Tuning a nanobody against a glutaredoxin domain-containing protein

The target is a glutaredoxin domain-containing protein from Diacronema lutheri, possibly just one domain of it: MGDANAGIQILVTAMGSNALQVAETRKLVDLLLNKKVTFEQIDGSSDADLRNKMWEKSGKRSYPQIFLNGEFWGDLDMIQSLVDNNEFDKTFAAYMTGPTPRNTQQE

The starting nanobody, numbered sequentially along its chain, is: QVQLVESGGGLVQAGDSLRLSCAASGRSYLGILSGWFRQAPGKERERVASINILEAKIDYADSVKGRFTISRDNAKRTLYLQMNTLKPEDTAVYYCAAGLGLDFSYWGQGTQVTVSS

In silico complex, binder last:
């Protein structure tokens, strides 16, 4: 049942003992919120069955992971690469809400 | 730095099937776009099939619709092209390509497919 979700889903951990993965999750969430991207968070510690299906699809047992329409895409490094190359906004425009990103630099 | 390596090409007869594979090596993922392109001698490179996971779309060139099937396995970081009912006009070098964003920016070395008689 790990493939039914349309849109952007991120597999996250908020209660993990792995501080690096928690910090990377926070960075990813903050980035997506700042860019006004619509997404769903799936807490891997709360739904082990869904987590395991997502891990099977990605071949990795790590956090965070980014899924697009049920397909594993990548992690924070993939998103950061798009941002660094000025490709993020045009790539994810259909998932953004509200005003154009130029007016959202609050951070 | 995505490295893409194609395999599965070869010489076959009309009507045969082939399956091409493309593995992303290193720490690379296939990205939002992945696809197969081909180039026959004296012709420009053309898109054969592509997957866009952000739009949940798979596109095929008209000339291969119904005969070719593209698929990807993200856990294996591998892209496939199943080519059925091959015709001599399918003869080309087939290239795997991927894009982190909406442009294909990473390319494999190509694998030769030759379809005789």
């Amino acid at each position: 049942m790990g493939d039914a979700n349309a849109g952007i889903q991120i597999l996250v951990t908020a209660m993990g003992s792995n501080a690096l993965q928690v910090a990377e999750t926070r960075k990813l969430v903050d980035l997506l919120l700042n860019k006004k991207v619509t997404f769903e968070q799936i807490d891997g510690s709360s739904d082990a069955d869904l987590r395991n299906k997502m891990w099977e699809k990605s071949g990795k047992r790590s956090y965070p992971q980014i899924f697009l329409n049920g397909e594993f895409w990548g992690d924070l490094d993939m998103i950061q690469s798009l941002v660094d190359n000025n490709e993020f906004d045009k790539t994810f425009a259909a998932y953004m809400t509200g005003p154009t990103p130029r007016n959202t630099q609050q951070e | 730095q995505v490295q893409l390596v194609e395999s599965g090409g070869g010489l076959v007869q009309a009507g045969d099937s082939l399956r091409l594979s493309c593995a992303a090596s290193g720490r690379s993922y296939l990205g939002i776009l992945s696809g197969w392109f081909r180039q026959a001698p004296g012709k420009e490179r053309e898109r054969v099939a592509s997957i866009n996971i952000l739009e949940a779309k798979i596109d095929y060139a008209d000339s291969v619709k119904g005969r070719f099937t593209i698929s990807r396995d993200n856990a294996k970081r591998t892209l496939y092209l199943q080519m059925n009912t091959l015709k001599p006009e399918d003869t080309a070098v087939y290239y795997c390509a991927a894009g982190l964003g909406l442009d294909f920016s990473y390319w494999g070395q190509g694998t030769q497919v030759t379809v005789s008689s």

All structures and outcomes here come from computer prediction, and none has been tested in the lab.

Problem: What happens when I53N and L54I change two neighbors in the nanobody's CDR2?

Solution: Predicted affinity falls sharply, and the mutant has no reliable bound pose. In the starting design, Ile53 rests against target Leu68, Glu71 and Trp73, while Leu54 meets target Leu68, Thr91, Phe92 and Tyr95. Both hydrogen-bond to target Asn69 through their backbone. A polar asparagine may suit this greasy patch poorly, or isoleucine's early branch may crowd it. The starting design remains the current lead.

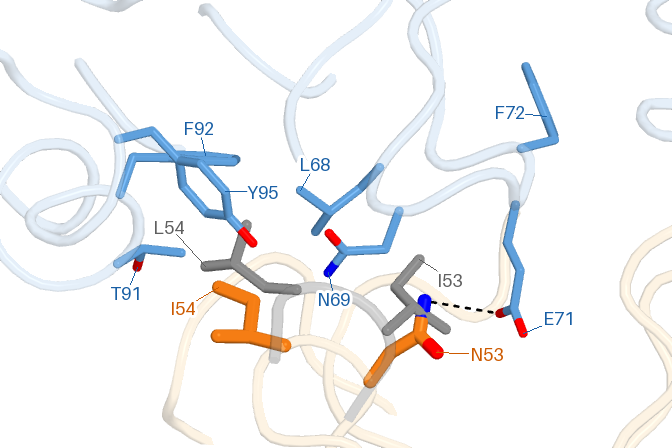
I53N and L54I near target Leu68, Asn69 and Tyr95, with old side chains in gray, new ones in orange and target residues in blue. Dashes in these pictures mark polar contacts in a single prediction; a bond that most other predictions lack is treated as absent in the text.

Problem: How does the design respond to tryptophans in CDR1 and CDR3, with Y29W and L100W?

Solution: The calculation disfavors the pair. The nanobody's Tyr29 lies against target Lys60, Phe72, Gly74 and Met78, and tryptophan keeps only Phe72 and Met78. Trp100 touches target Met78 just as leucine does. The larger rings find no new partners, so their bulk seems to bring no benefit.

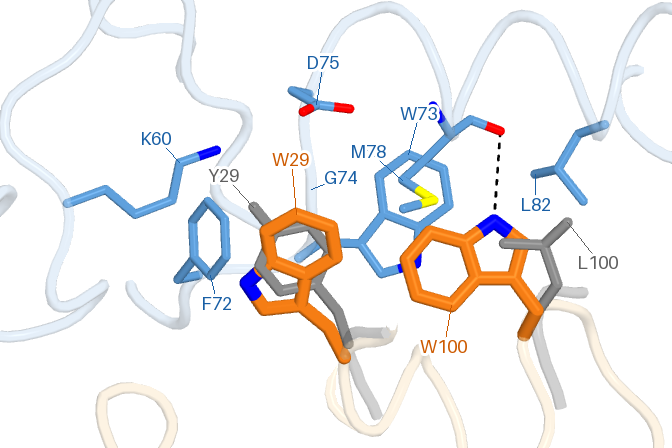
Y29W and L100W with target Lys60, Phe72, Gly74 and Met78.

Problem: What do the polar mutations G31D in CDR1 and L102Q in CDR3 do?

Solution: They bring a large predicted loss. Like the glycine it replaces, Asp31 only grazes target Trp73 and Met78, but it puts a charge beside these nonpolar side chains. Leu102 packs against target Thr91, whereas glutamine merely brushes Lys90 and Thr91. A backbone hydrogen bond between nanobody Ala75 and target Lys57 also disappears.

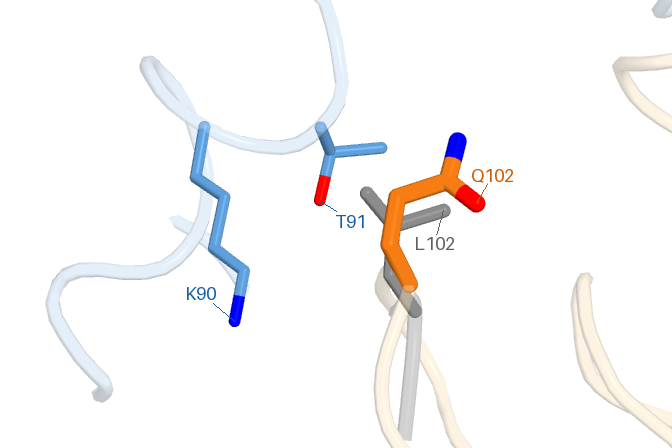
L102Q beside target Lys90 and Thr91.

Problem: How does L54M in CDR2 fare alongside L100W in CDR3?

Solution: This mutant is predicted to bind worse. Met54 keeps target Phe92, Tyr95 and the backbone bond to Asn69, but gives up Leu68, Thr91 and the bond to Tyr95. Nearby, nanobody Ala56 leaves target Asn69, and Trp100 again reaches only target Met78. Methionine is hydrophobic too, but its unbranched chain may fill the site less well than leucine.

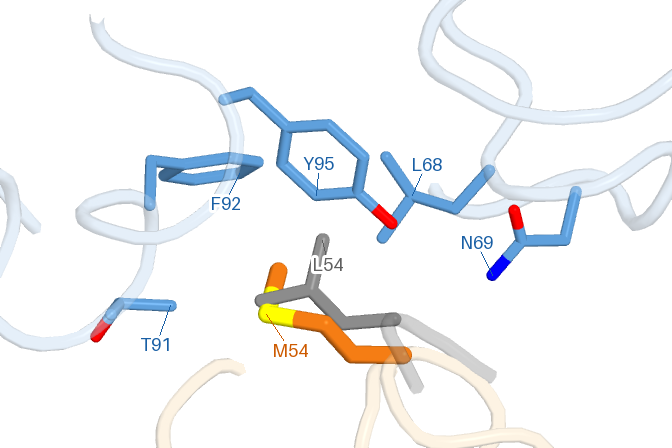
L54M among target Leu68, Asn69, Thr91, Phe92 and Tyr95.

Problem: What if two loop glycines receive side chains, through G31I and G101D?

Solution: The calculation strongly disfavors this and finds no dependable pose. In the current lead, Gly31 skims target Trp73 and Met78, and Gly101 skims target Leu82 and Thr91. Light contact need not mean spare room: glycine fits tight spaces and allows backbone bends that other residues resist. Either role could matter here.

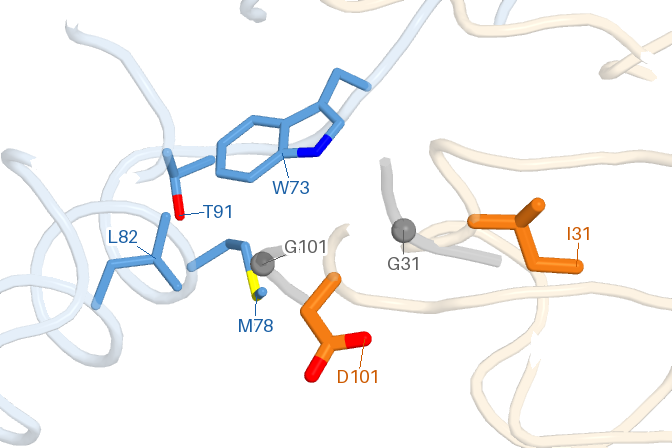
G31I and G101D with target Trp73, Met78, Leu82 and Thr91.

Problem: What comes of enlarging the CDR3 loop's side chains with G101R and L102W?

Solution: The predicted loss is large, with no trustworthy pose. The original Gly101 sits lightly by target Leu82 and Thr91, and Leu102 leans on Thr91. Arginine might seem a match for the target's nearby Glu87, but two big side chains may be more than this loop can fit against the helical surface.

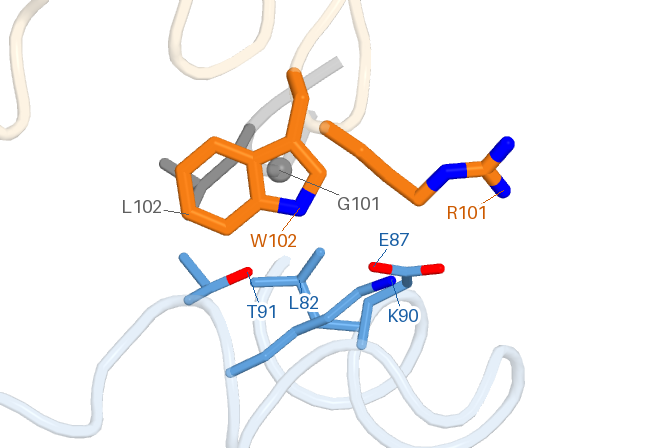
G101R and L102W near target Leu82, Glu87, Lys90 and Thr91.

Problem: How does Y29Q in CDR1 combine with L100W in CDR3?

Solution: Predicted affinity drops steeply, and the model cannot place the nanobody with confidence. Glutamine removes the ring that spans target Lys60, Phe72, Gly74 and Met78. The same L100W, next to target Met78, costs less when paired with Trp29, which suggests that nanobody position 29 benefits from being aromatic.

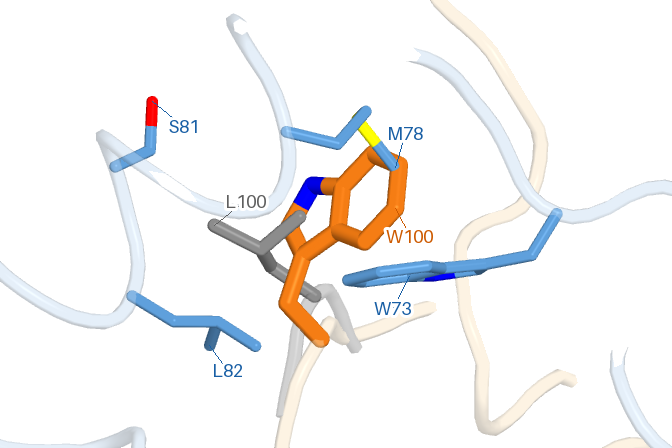
L100W, laid onto the earlier design's pose, with target Trp73, Met78, Ser81 and Leu82.

Problem: What is the effect of adjacent tryptophans in CDR2, I53W and L54W?

Solution: The mutant is predicted to bind far worse, and its pose is uncertain. Ile53 and Leu54 pack around target Leu68 while their backbone bonds to target Asn69. Such bonds need a close approach, and two bulky rings could hold the loop too far away.

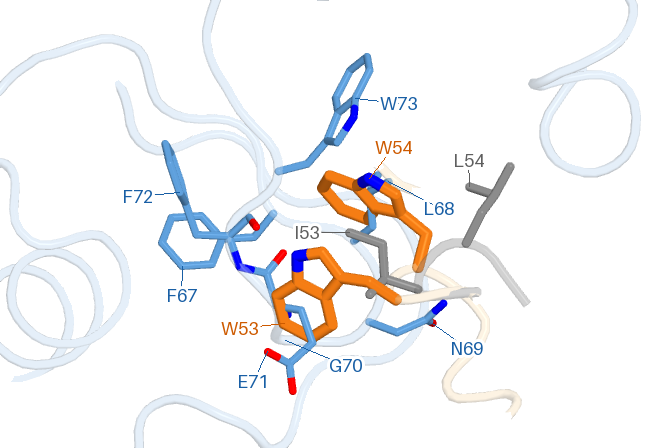
I53W and L54W, laid onto the earlier design's pose, beside target Leu68, Asn69, Glu71 and Trp73.

Problem: Where do G31A in CDR1 and L54N in CDR2 take the design?

Solution: The result is a large predicted loss without a convincing pose. Alanine adds just a methyl group near target Trp73 and Met78. Asparagine resembles leucine in shape, but brings a polar amide to target Leu68, Phe92 and Tyr95. Crowding at the first site or reduced hydrophobic burial at the second could be responsible.

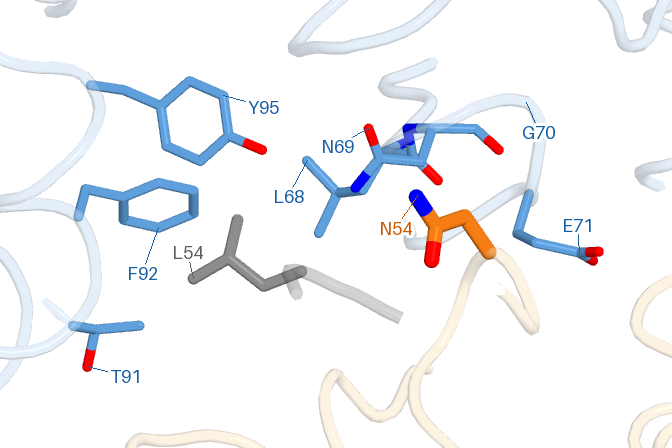
L54N, laid onto the earlier design's pose, near target Leu68, Asn69, Phe92 and Tyr95.

Problem: What follows from pairing Y29G in CDR1 with L102Q in CDR3?

Solution: This mutant is heavily disfavored by the calculation. Gly29 makes no lasting contact, forfeiting tyrosine's packing against target Lys60, Phe72, Gly74 and Met78. Gln102 still rests on target Thr91, as leucine does. The missing ring is the likelier cause, though the glutamine may contribute.

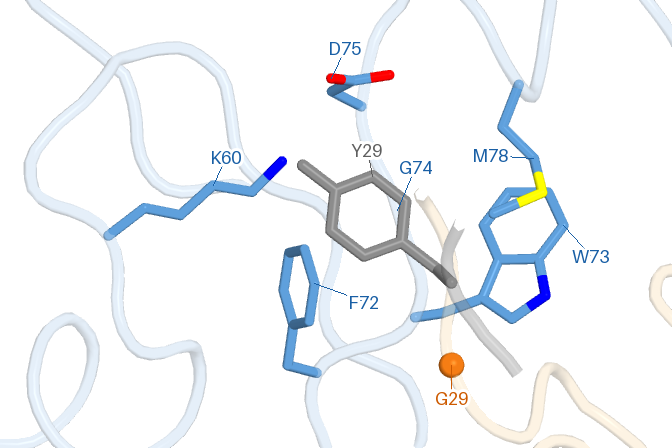
Y29G with target Lys60, Phe72, Gly74 and Met78.

Problem: How do I32T in CDR1 and L100I in CDR3 affect the design?

Solution: Predicted affinity rises. Thr32 trades isoleucine's packing against target Leu68, Trp73 and Phe92 for a hydrogen bond to Trp73. Ile100 keeps target Met78 and adds Trp73 and Leu82, apparently fitting this hydrophobic patch better than leucine. Elsewhere, nanobody Asp103 gains a salt bridge to target Lys90, while nanobody Asn74 loses its bond to the backbone of target Phe72. The credit cannot be divided, and both mutations enter the current lead.

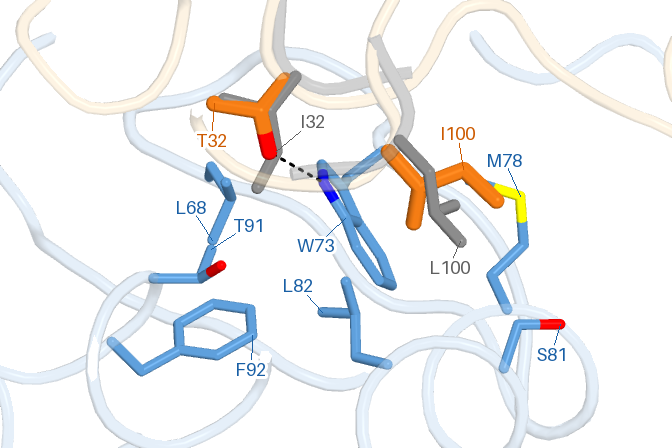
I32T and L100I with target Leu68, Trp73, Met78 and Leu82.

Problem: What changes when CDR2 receives I53L and L54H?

Solution: The calculation shows a large loss. Leu53 keeps target Glu71, Trp73 and Asn69 but lets go of Leu68. His54 retains target Leu68 and Tyr95, and replaces packing on Thr91 with a hydrogen bond to its backbone. Among other shifts, nanobody Ile100 loses target Trp73 and nanobody Asn74 loses target Glu71. The new bond may not repay the cost of burying a polar ring.

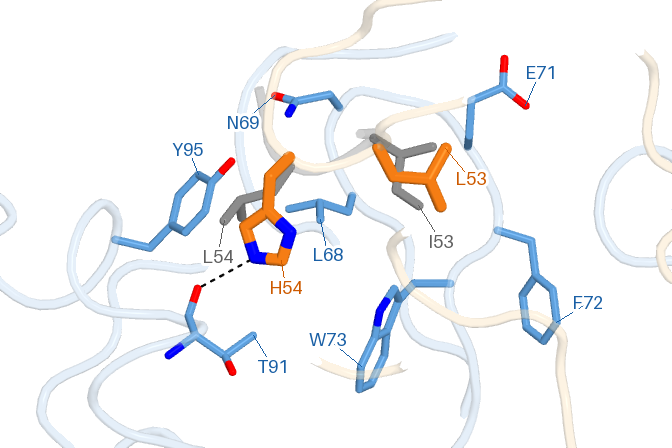
I53L and L54H beside target Leu68, Asn69, Thr91 and Tyr95.

Problem: How does the current lead take L54T in CDR2 with G101D in CDR3?

Solution: It is predicted to bind much worse, and no clear pose emerges. Threonine is shorter and more polar than the leucine that reaches target Leu68, Thr91 and Tyr95. Aspartate replaces a glycine lying close to target Leu82, Thr91 and Glu87, where Glu87 could repel it. Since arginine at nanobody position 101 also accompanies a large loss, size may matter more than charge.

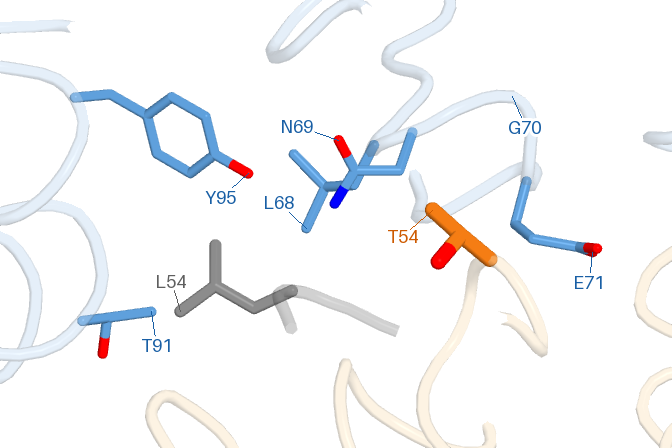
L54T, laid onto the earlier design's pose, with target Leu68, Asn69, Thr91 and Tyr95.

Problem: What happens if T32I restores the CDR1 isoleucine while L102G trims CDR3?

Solution: Predicted affinity falls. Ile32 packs against target Leu68 and Trp73 but lacks threonine's hydrogen bond, and Gly102 hardly reaches target Thr91. Nanobody Tyr29 picks up target Gly74, and the backbone of nanobody Ile100 bonds to target Trp73, but these additions apparently do not compensate.

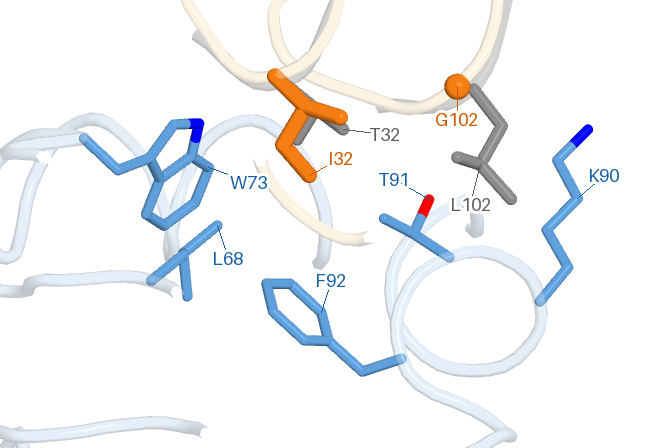
T32I and L102G near target Leu68, Trp73 and Thr91.

Problem: And what if T32I is paired with L102F instead?

Solution: Here the predicted loss is large. Ile32 again swaps the bond to target Trp73 for packing, Phe102 sits on target Thr91 as leucine does, and nanobody Asn74 stops packing against target Phe72. Because this mutant and the previous one share T32I, phenylalanine looks less suitable than glycine at position 102. The contacts do not clearly show why.

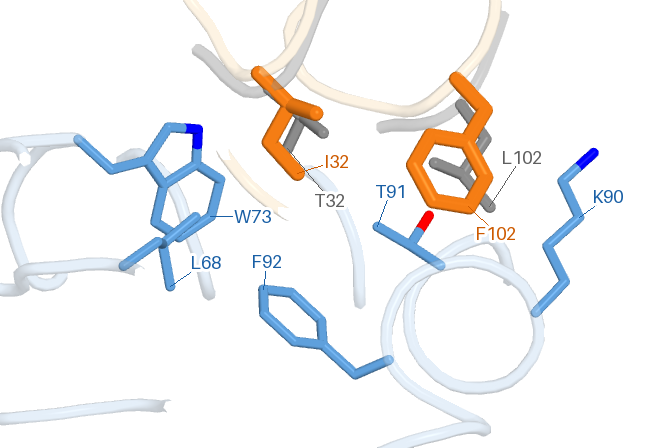
T32I and L102F near target Leu68, Trp73, Lys90 and Thr91.

Problem: What do two phenylalanines in CDR1, S28F and L30F, bring?

Solution: The calculation favors them. Ser28 has no stable partner, but Phe28 lies against Asp77, Met78 and Ser81 on a target helix. Position 30 makes no persistent contact before or after. In the nanobody, Arg72 gains a bond to the backbone of target Phe72, Asn74 loses target Glu71, and Asp103 leaves both target Lys90 and the like-charged Glu87. The surface covered by Phe28 is the most plausible explanation, although Phe30 could help indirectly. Both join the current lead.

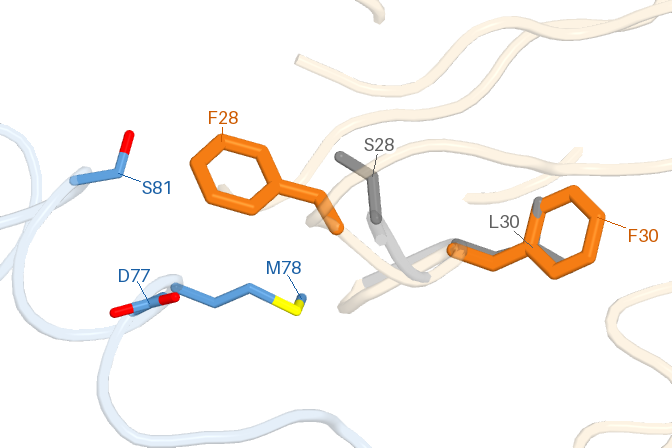
S28F and L30F with target Asp77, Met78 and Ser81.

Problem: How do asparagines perform in CDR2 and CDR3, with L54N and L102N?

Solution: The mutant is predicted to bind worse. Asn54 keeps target Leu68, Asn69 and Tyr95 and adds hydrogen bonds to Tyr95 and the Thr91 backbone. Asn102 exchanges packing on target Thr91 for a bond to the Lys90 backbone, and nanobody Asp103 regains its salt bridge to Lys90. Amides must shed water to form such bonds, which may leave them behind the leucines they replace.

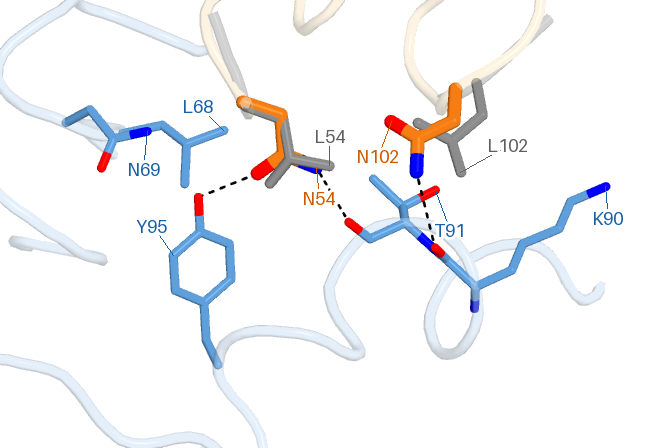
L54N and L102N among target Leu68, Asn69, Lys90, Thr91 and Tyr95.

Problem: What is the outcome of G31S in CDR1 together with L102R in CDR3?

Solution: Predicted affinity falls a long way. Ser31 presses on target Trp73, which glycine only skims. Arg102 stays on target Thr91 and bonds to the backbone of Lys90 and Thr91. Nanobody Arg27 gains a salt bridge to target Asp77, but nanobody Phe28 loses target Asp77 and Ser81, and nanobody Ile100 loses target Trp73. The new side chains may nudge the loops away from more valuable packing.

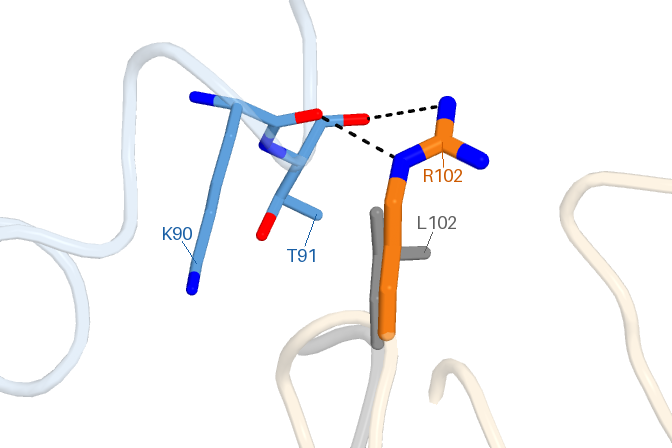
L102R beside target Lys90 and Thr91.

Problem: How does the design respond to I53L and K57T, both in CDR2?

Solution: This is a predicted gain. Leu53 keeps isoleucine's contacts with target Leu68, Glu71, Trp73 and Asn69. Nanobody Lys57 has no regular partner, and Thr57 only brushes target Met1. The clearer changes are elsewhere: nanobody Ala56 and Ile58 settle against target Ala4 and Met1, respectively, and nanobody Arg27 forms a salt bridge with target Asp77. Removing the long, charged lysine may let the target's N-terminus approach, though neither mutation is tried alone. Both are kept, and the result hints that His54 is the main liability in the earlier I53L mutant.

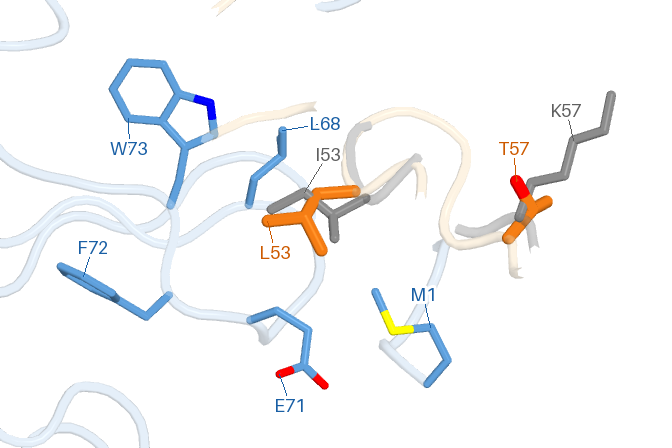
I53L and K57T with target Met1, Leu68, Glu71 and Trp73.

The best design overall carries S28F, L30F, I32T, I53L, K57T and L100I. It is predicted to bind far better than the start, and the model is confident in its interface.

Its sequence is: QVQLVESGGGLVQAGDSLRLSCAASGRFYFGTLSGWFRQAPGKERERVASINLLEATIDYADSVKGRFTISRDNAKRTLYLQMNTLKPEDTAVYYCAAGIGLDFSYWGQGTQVTVSS

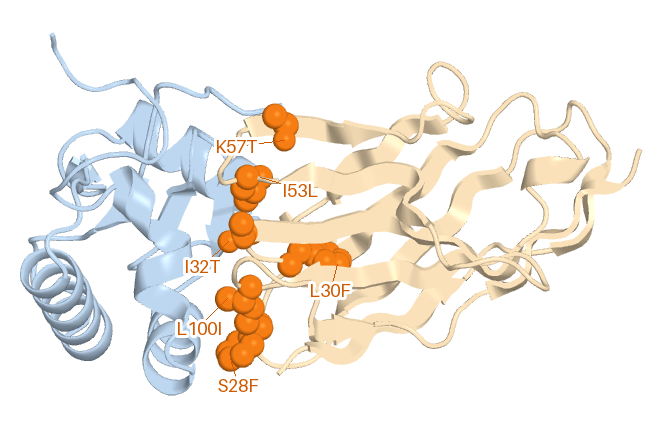
The final complex, with the target in pale blue, the nanobody in pale orange and side chains that differ from the start as orange spheres.

What does this target want from a binder? The predictions favor well-fitted hydrophobic side chains around target Leu68, Phe72, Trp73, Met78 and Tyr95. In the nanobody's CDR2, that means leucines at 53 and 54, with their backbone bonded to target Asn69. In CDR1, it means phenylalanine at 28 against the target helix, tyrosine at 29 to cover target Phe72 and Met78 and bond to Lys60, and threonine at 32 to bond to target Trp73. In CDR3, the calculation prefers isoleucine at 100 against target Trp73, Met78 and Leu82, and leucine at 102 on target Thr91.

Around this core, the favored design pairs nanobody Arg27 with target Asp77, bonds framework Arg72 and Asn74 to the target's backbone, and has a small, neutral residue at nanobody position 57 near the target's N-terminus.

The predictions disfavor mutants that replace nanobody Gly31, Gly101, Tyr29, Leu54 or Leu102, or put tryptophan at 53 or 100, although the mutations always come in pairs and individual blame is uncertain. In these models, extra bulk and extra hydrogen bonds are poor substitutes for snug nonpolar packing at positions 54 and 102.